# Side-chain changes in a minibinder against a DUF192 protein

The target was the DUF192 domain-containing protein from Phaeodactylibacter.

Target sequence: MAILALPVVGGLIYMSMPKSTPKASGPQFTKQGTLTFYAEQGDQAISTIDIEIKADDMGRAEGMMWRKSMEDNQGMLFIMERAEPQSFWMRNTYIPLDIIFISEEQRILNIRKNAQPQTLSPQTSQGDAKYVLEVIGGLSDKLGVKPGDRVEFERQ

Starting binder sequence: MRRERFSVEELRPYEGSQYWNPFRLARMLLGIDDPEEAKREMSEEEIGKFRSLEEIEAEAERIRR

All structures were computer models, and the effects on binding were predicted from them rather than measured.

1. The first candidate made the change Y19W in a binder loop, where tyrosine lay against target M80 and F88 and hydrogen-bonded to Q86. Predicted affinity decreased relative to the starting design, which remained the running best. The variant could not be placed reliably, but the larger indole may fit this site poorly.

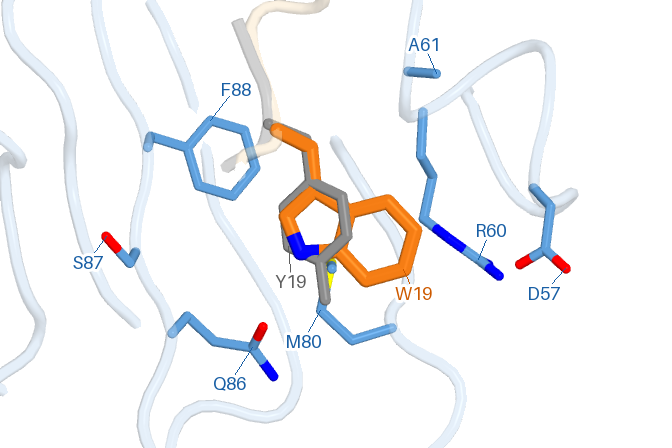
Y19W, with the old side chain gray, the new one orange, and target residues including M80, Q86 and F88 blue. Each close-up shows one of several predicted models, with close polar atoms joined by dashes; the description keeps to bonds found in a majority of the models.

2. Q18Y replaced the neighboring glutamine, which touched target F88, hydrogen-bonded to E134 and paired its backbone with that of W89. The calculation disfavored the change. No dependable pose emerged; a rigid ring probably cannot reproduce the bonding of a slender, flexible amide.

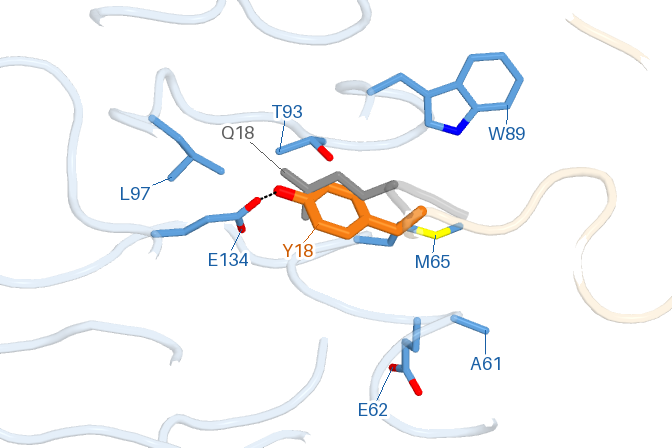
Q18Y among target residues including M65, W89 and E134.

3. In the binder's fourth helix, E44N altered a glutamate that only grazed target P85. Predicted affinity increased greatly, and this candidate became the running best. N44 packed against P85, while binder W20 gained contact with target P122 and binder N21 with target Q86. Binder Y14 and S17 lost interactions with target A61, as did binder G16 with target N92. The shorter, neutral side chain may have let the whole binder settle differently.

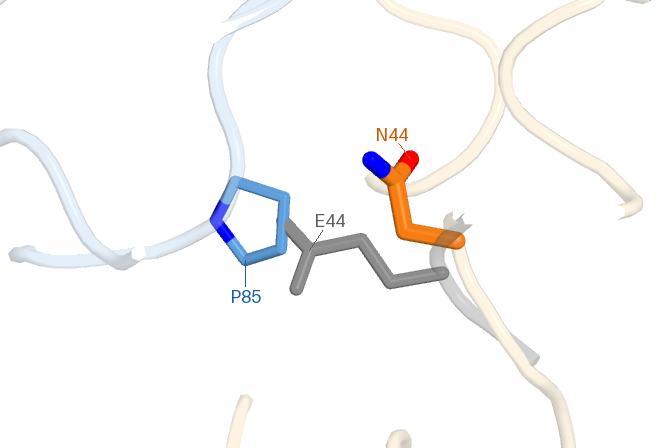
E44N beside target P85, with the old binder laid onto the new pose.

4. F23L put leucine in place of a second-helix phenylalanine resting on target P85. This was predicted to weaken binding substantially. Leucine still touched P85, joined by binder I47, but binder N21 lost packing on target Q86 and S87, and binder P35 on target E84. The ring may hold the surrounding contacts in register.

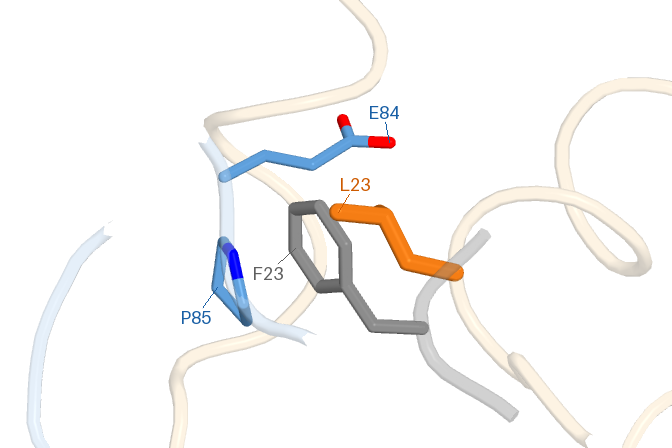
F23L with target E84 and P85.

5. K39M changed a third-helix lysine that lay on target P85 and formed a salt bridge with D128. The candidate was strongly disfavored by the calculation. Its placement was uncertain, but methionine offers similar length without charge, so loss of the salt bridge is a plausible cause.

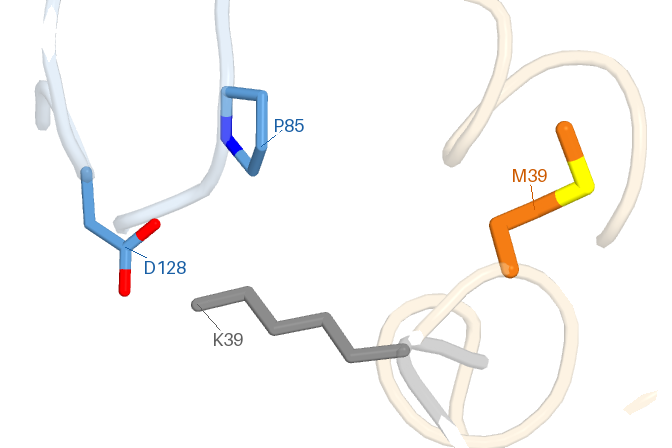
K39M near target P85 and D128, with the variant laid onto the earlier design's pose.

6. N21L replaced a loop asparagine that hydrogen-bonded to target Q86 and the P85 backbone while nestling against Q86 and S87. Predicted affinity fell sharply. The model gave no trustworthy arrangement; leucine is about the same size, but its side chain cannot form hydrogen bonds, which likely mattered.

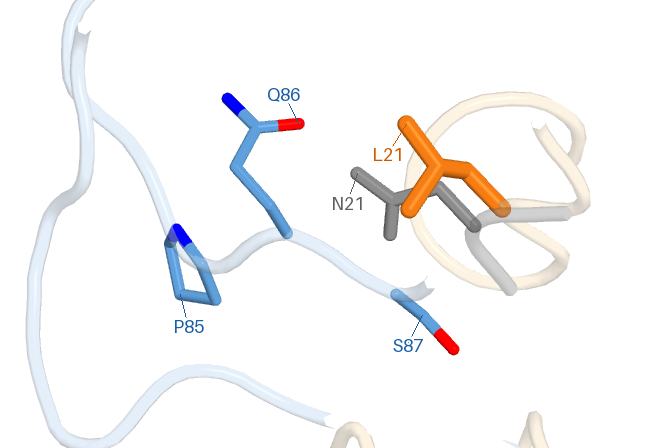
N21L with target P85, Q86 and S87.

7. R51F exchanged a loop arginine, in contact with target P122, for phenylalanine. The change was expected to hurt binding badly. No clear binding mode was found. Although aromatic rings often stack well on proline, this position may need flexibility or charge.

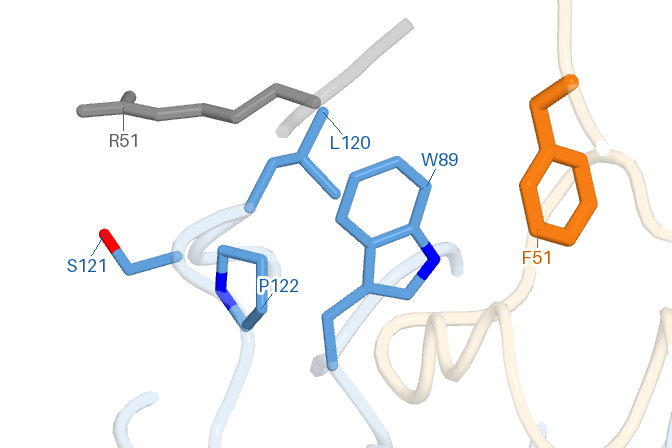
R51F near target W89, L120, S121 and P122, with the variant laid onto the earlier design's pose.

8. In the first helix, Y14L replaced a tyrosine that by now only brushed target D57. Predicted affinity was essentially unchanged, and the change was not kept. Leucine made no persistent target contact, suggesting that this position contributed little in the current pose.

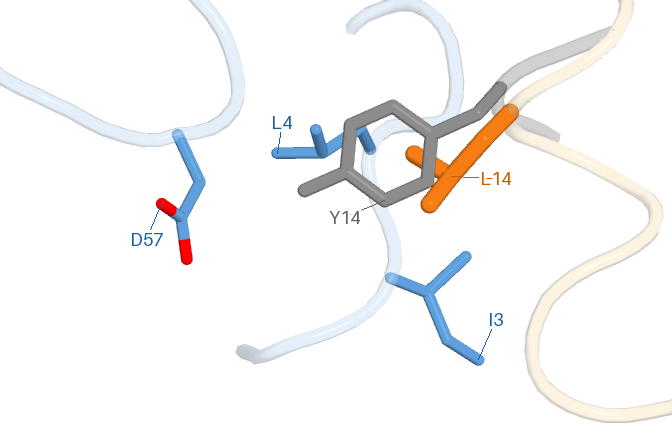
Y14L with target I3, L4 and D57.

9. F50M changed a loop phenylalanine in marginal contact with target P122. It was predicted to strengthen binding, and joined E44N in the running best. Methionine touched P122 just as lightly, so the contacts do not explain the gain.

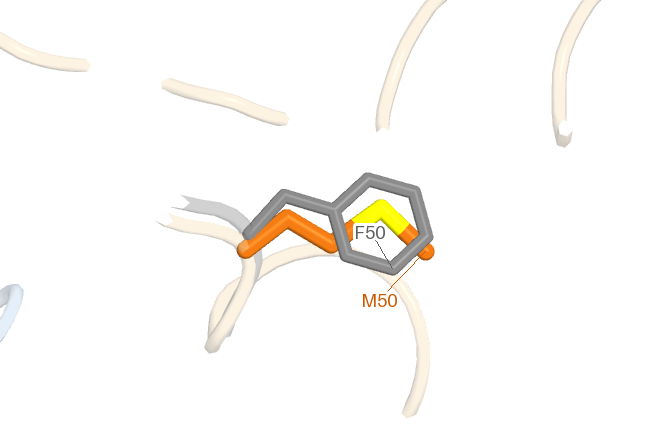
F50M, with no target residue close enough to be drawn.

10. N21Y returned to the asparagine that bonded to target P85 and Q86 and lay against S87. The calculation heavily disfavored tyrosine, and the candidate had no reliable pose. Together with the leucine result, this suggests that the site needs a compact hydrogen-bonding group, which a hydroxyl at the far end of a ring cannot supply.

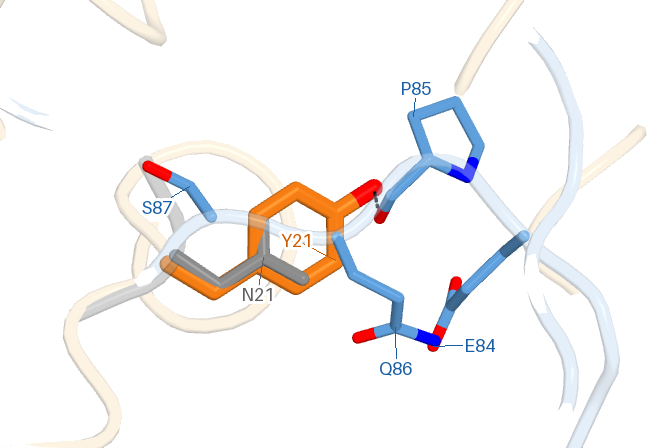
N21Y with target E84, P85, Q86 and S87.

11. R24N shortened a second-helix arginine that formed salt bridges with target D57 and E81. A large decrease in predicted affinity followed. The complex could not be modelled with confidence, but a short, neutral asparagine presumably cannot span these acidic residues or offset their charge.

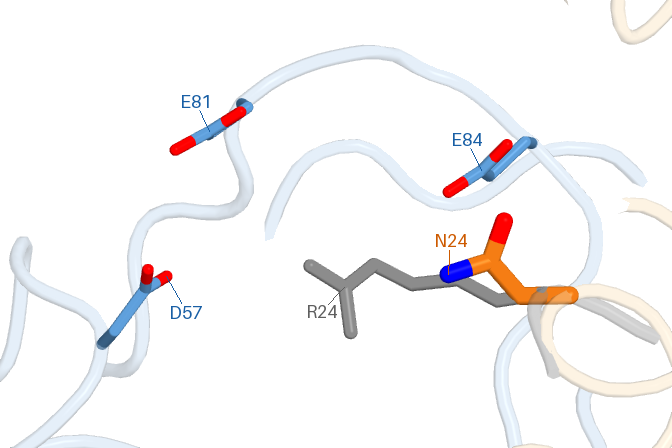
R24N with target D57, E81 and E84.

12. G16Y added a ring at a first-helix glycine that skimmed target M65, R91 and N92. This was expected to reduce affinity. Tyrosine engaged those residues no more closely; binder R51 gained a hydrogen bond to the target's L120 backbone, while binder N44 lost its packing on target P85. The added bulk may have nudged the binder without providing useful contact of its own.

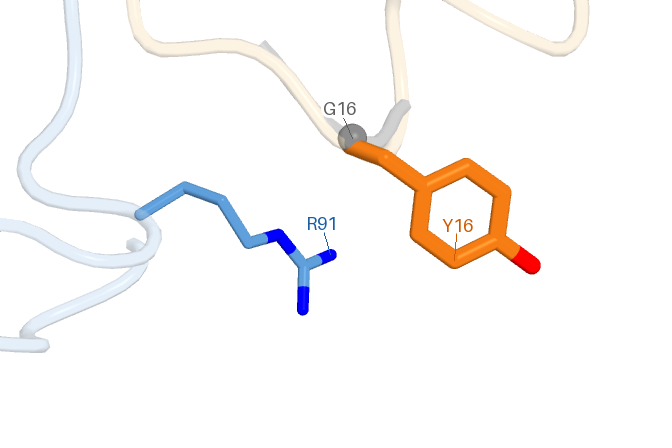
G16Y beside target R91.

13. Y19F removed only the hydroxyl from the tyrosine that sat against target R60, M80 and F88 and bonded to Q86. Binding was predicted to weaken greatly. Phenylalanine kept the packing but lost the hydrogen bond, pointing to that bond as important. Tryptophan, tried earlier, also lacks this hydroxyl.

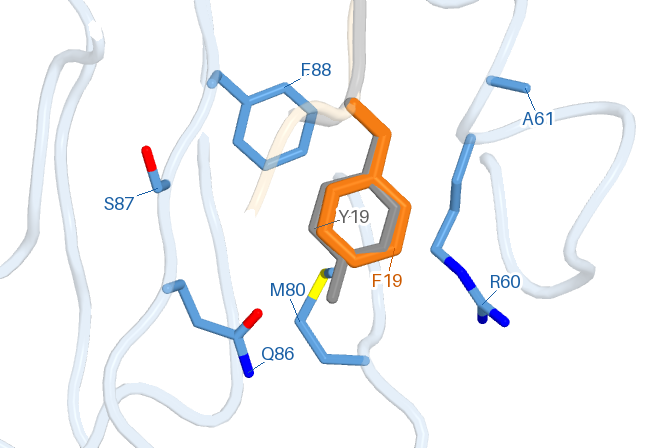
Y19F among target residues including R60, M80, Q86 and F88.

14. S17W enlarged a loop serine that touched target A61 and made a backbone hydrogen bond to W89. The calculation was indifferent, so serine stayed. Tryptophan preserved both interactions and also reached target P18, K19 and M65, while binder Y19 gained a backbone bond with target A61. Extra contact thus need not raise predicted affinity, perhaps because accommodating a large ring has its own cost.

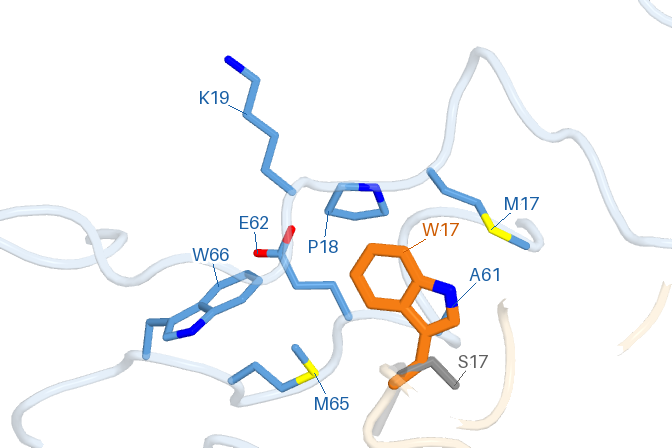
S17W near target residues including P18, K19, A61 and M65, with the old binder laid onto the new pose.

15. D33Y replaced a loop aspartate that held target R82 through both a salt bridge and a backbone hydrogen bond. Predicted affinity dropped steeply. Only the backbone bond survived, and binder P35 and K39 lost their packing on target E84 and P85, respectively. The charge pair may help anchor the adjoining third helix.

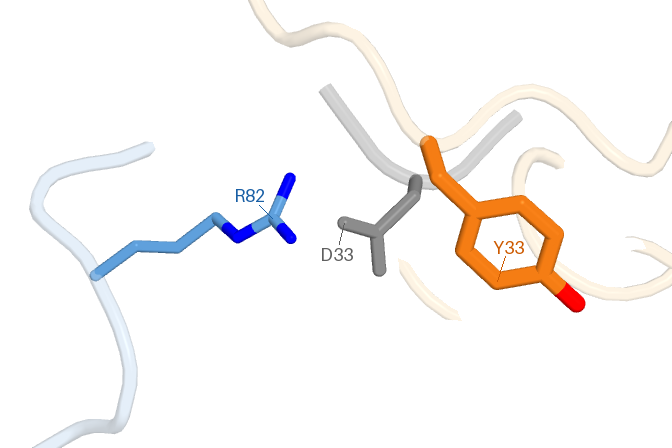
D33Y beside target R82.

16. W20F shrank a loop tryptophan that lay against target W89 and P122 and made backbone hydrogen bonds with S87. The change was expected to reduce affinity markedly. Phenylalanine still met W89 but lost P122 and the backbone-to-backbone bond with S87, although binder R51 gained a bond to the target's L120 backbone. The broader indole probably bridges the two packing partners and steadies the loop.

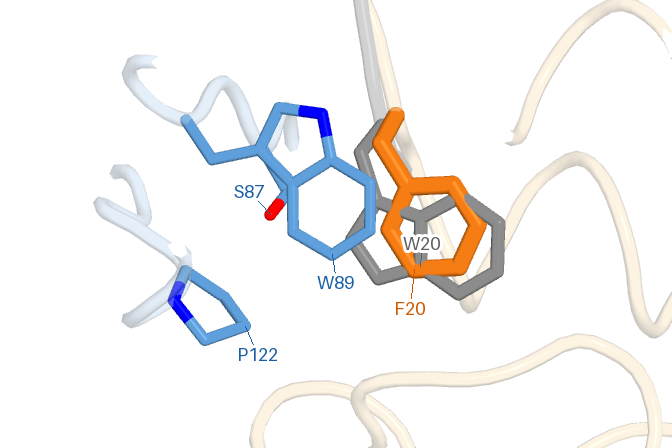
W20F with target S87, W89 and P122.

17. E36N neutralized a third-helix glutamate lying close to the like charge of target D128. The calculation disfavored it. Asparagine made no lasting target contact, and relief of repulsion would suggest the opposite outcome, so the contacts offer no explanation. Asparagine's lower tendency to form helices is one possibility.

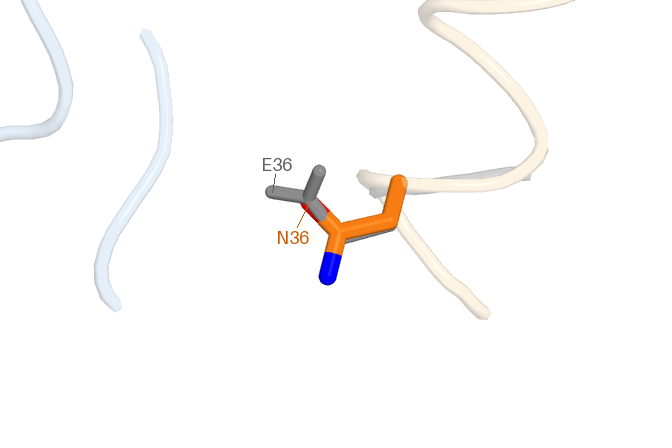
E36N, with the old binder laid onto the new pose and no target residue near enough to be drawn.

18. R51K altered the arginine that now hydrogen-bonded to target S121 and rested on S121 and P122. Predicted affinity stayed about level, and arginine was retained. Lysine kept only the P122 contact. Given the phenylalanine result, a long, flexible, positive side chain seems to matter more than the bond to S121.

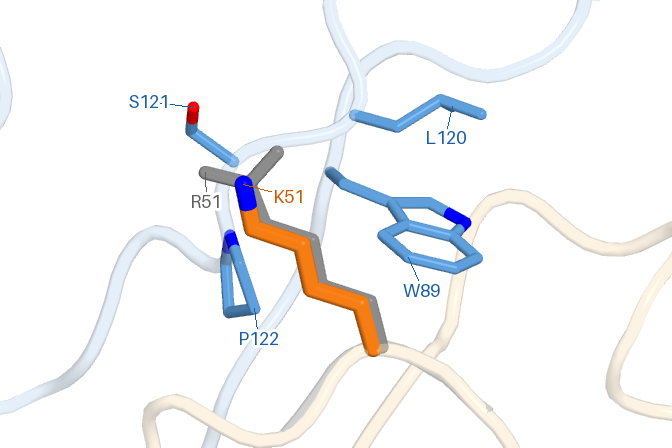
R51K near target W89, L120, S121 and P122, with the old binder laid onto the new pose.

19. F23Y added a hydroxyl to the phenylalanine now lying across target E84 and P85. This was expected to hurt binding considerably. Tyrosine kept P85 but lost E84, and binder P35 and K39 no longer packed on target E84 and P85, respectively. With leucine also disfavored, the site appears sensitive to both shape and polarity.

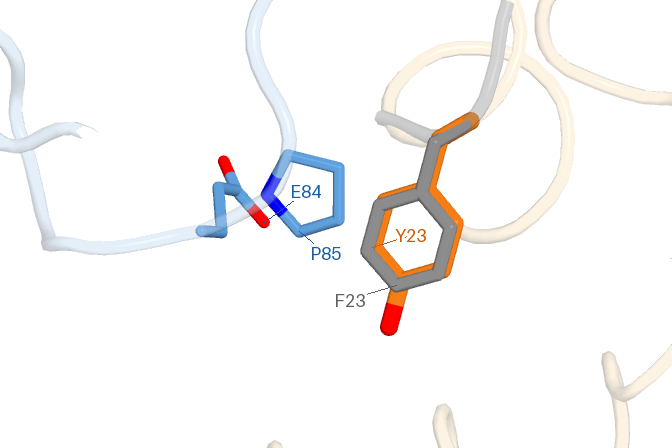
F23Y with target E84 and P85.

The best design overall was candidate 9, carrying E44N and F50M. Its predicted affinity was far higher than that of the starting design, and its interface was modelled with confidence.

Final binder sequence: MRRERFSVEELRPYEGSQYWNPFRLARMLLGIDDPEEAKREMSNEEIGKMRSLEEIEAEAERIRR

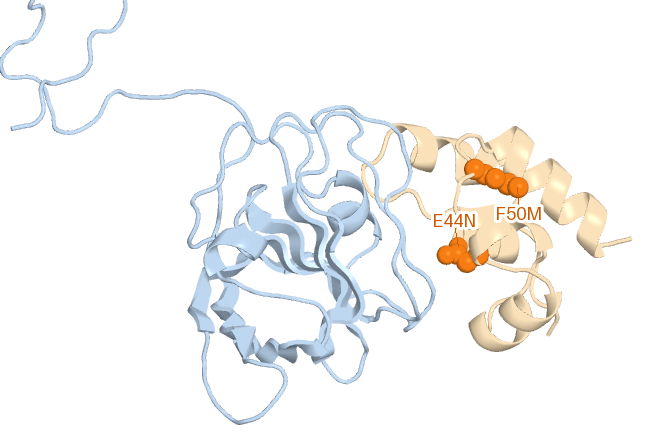
The whole final complex, with the target pale blue, the binder pale orange and the side chains that differ from the start as orange spheres.

Against this target, the predictions favor a binder whose loop at positions 18 to 21 lies along target P85 to W89, combining backbone hydrogen bonds with closely matched side chains. They favor glutamine at 18 to reach target E134, tyrosine at 19 to cover target M80 and F88 while bonding to Q86, tryptophan at 20 to span target W89 and P122, and a small amide at 21.

Around that loop, the predictions favor complementary charges: binder R24 with target D57 and E81, binder D33 with target R82, and binder K39 with target D128. They also favor phenylalanine at binder position 23 and asparagine at 44, both against target P85, along with methionine at 50 and arginine or lysine at 51. Binder positions 14 and 17 tolerated the changes tried without predicted benefit. The calculations argue against removing the paired charges or the loop's hydrogen-bonding groups, reshaping the rings at 19, 20 and 23, or introducing a bulky ring at 16 or asparagine at 36.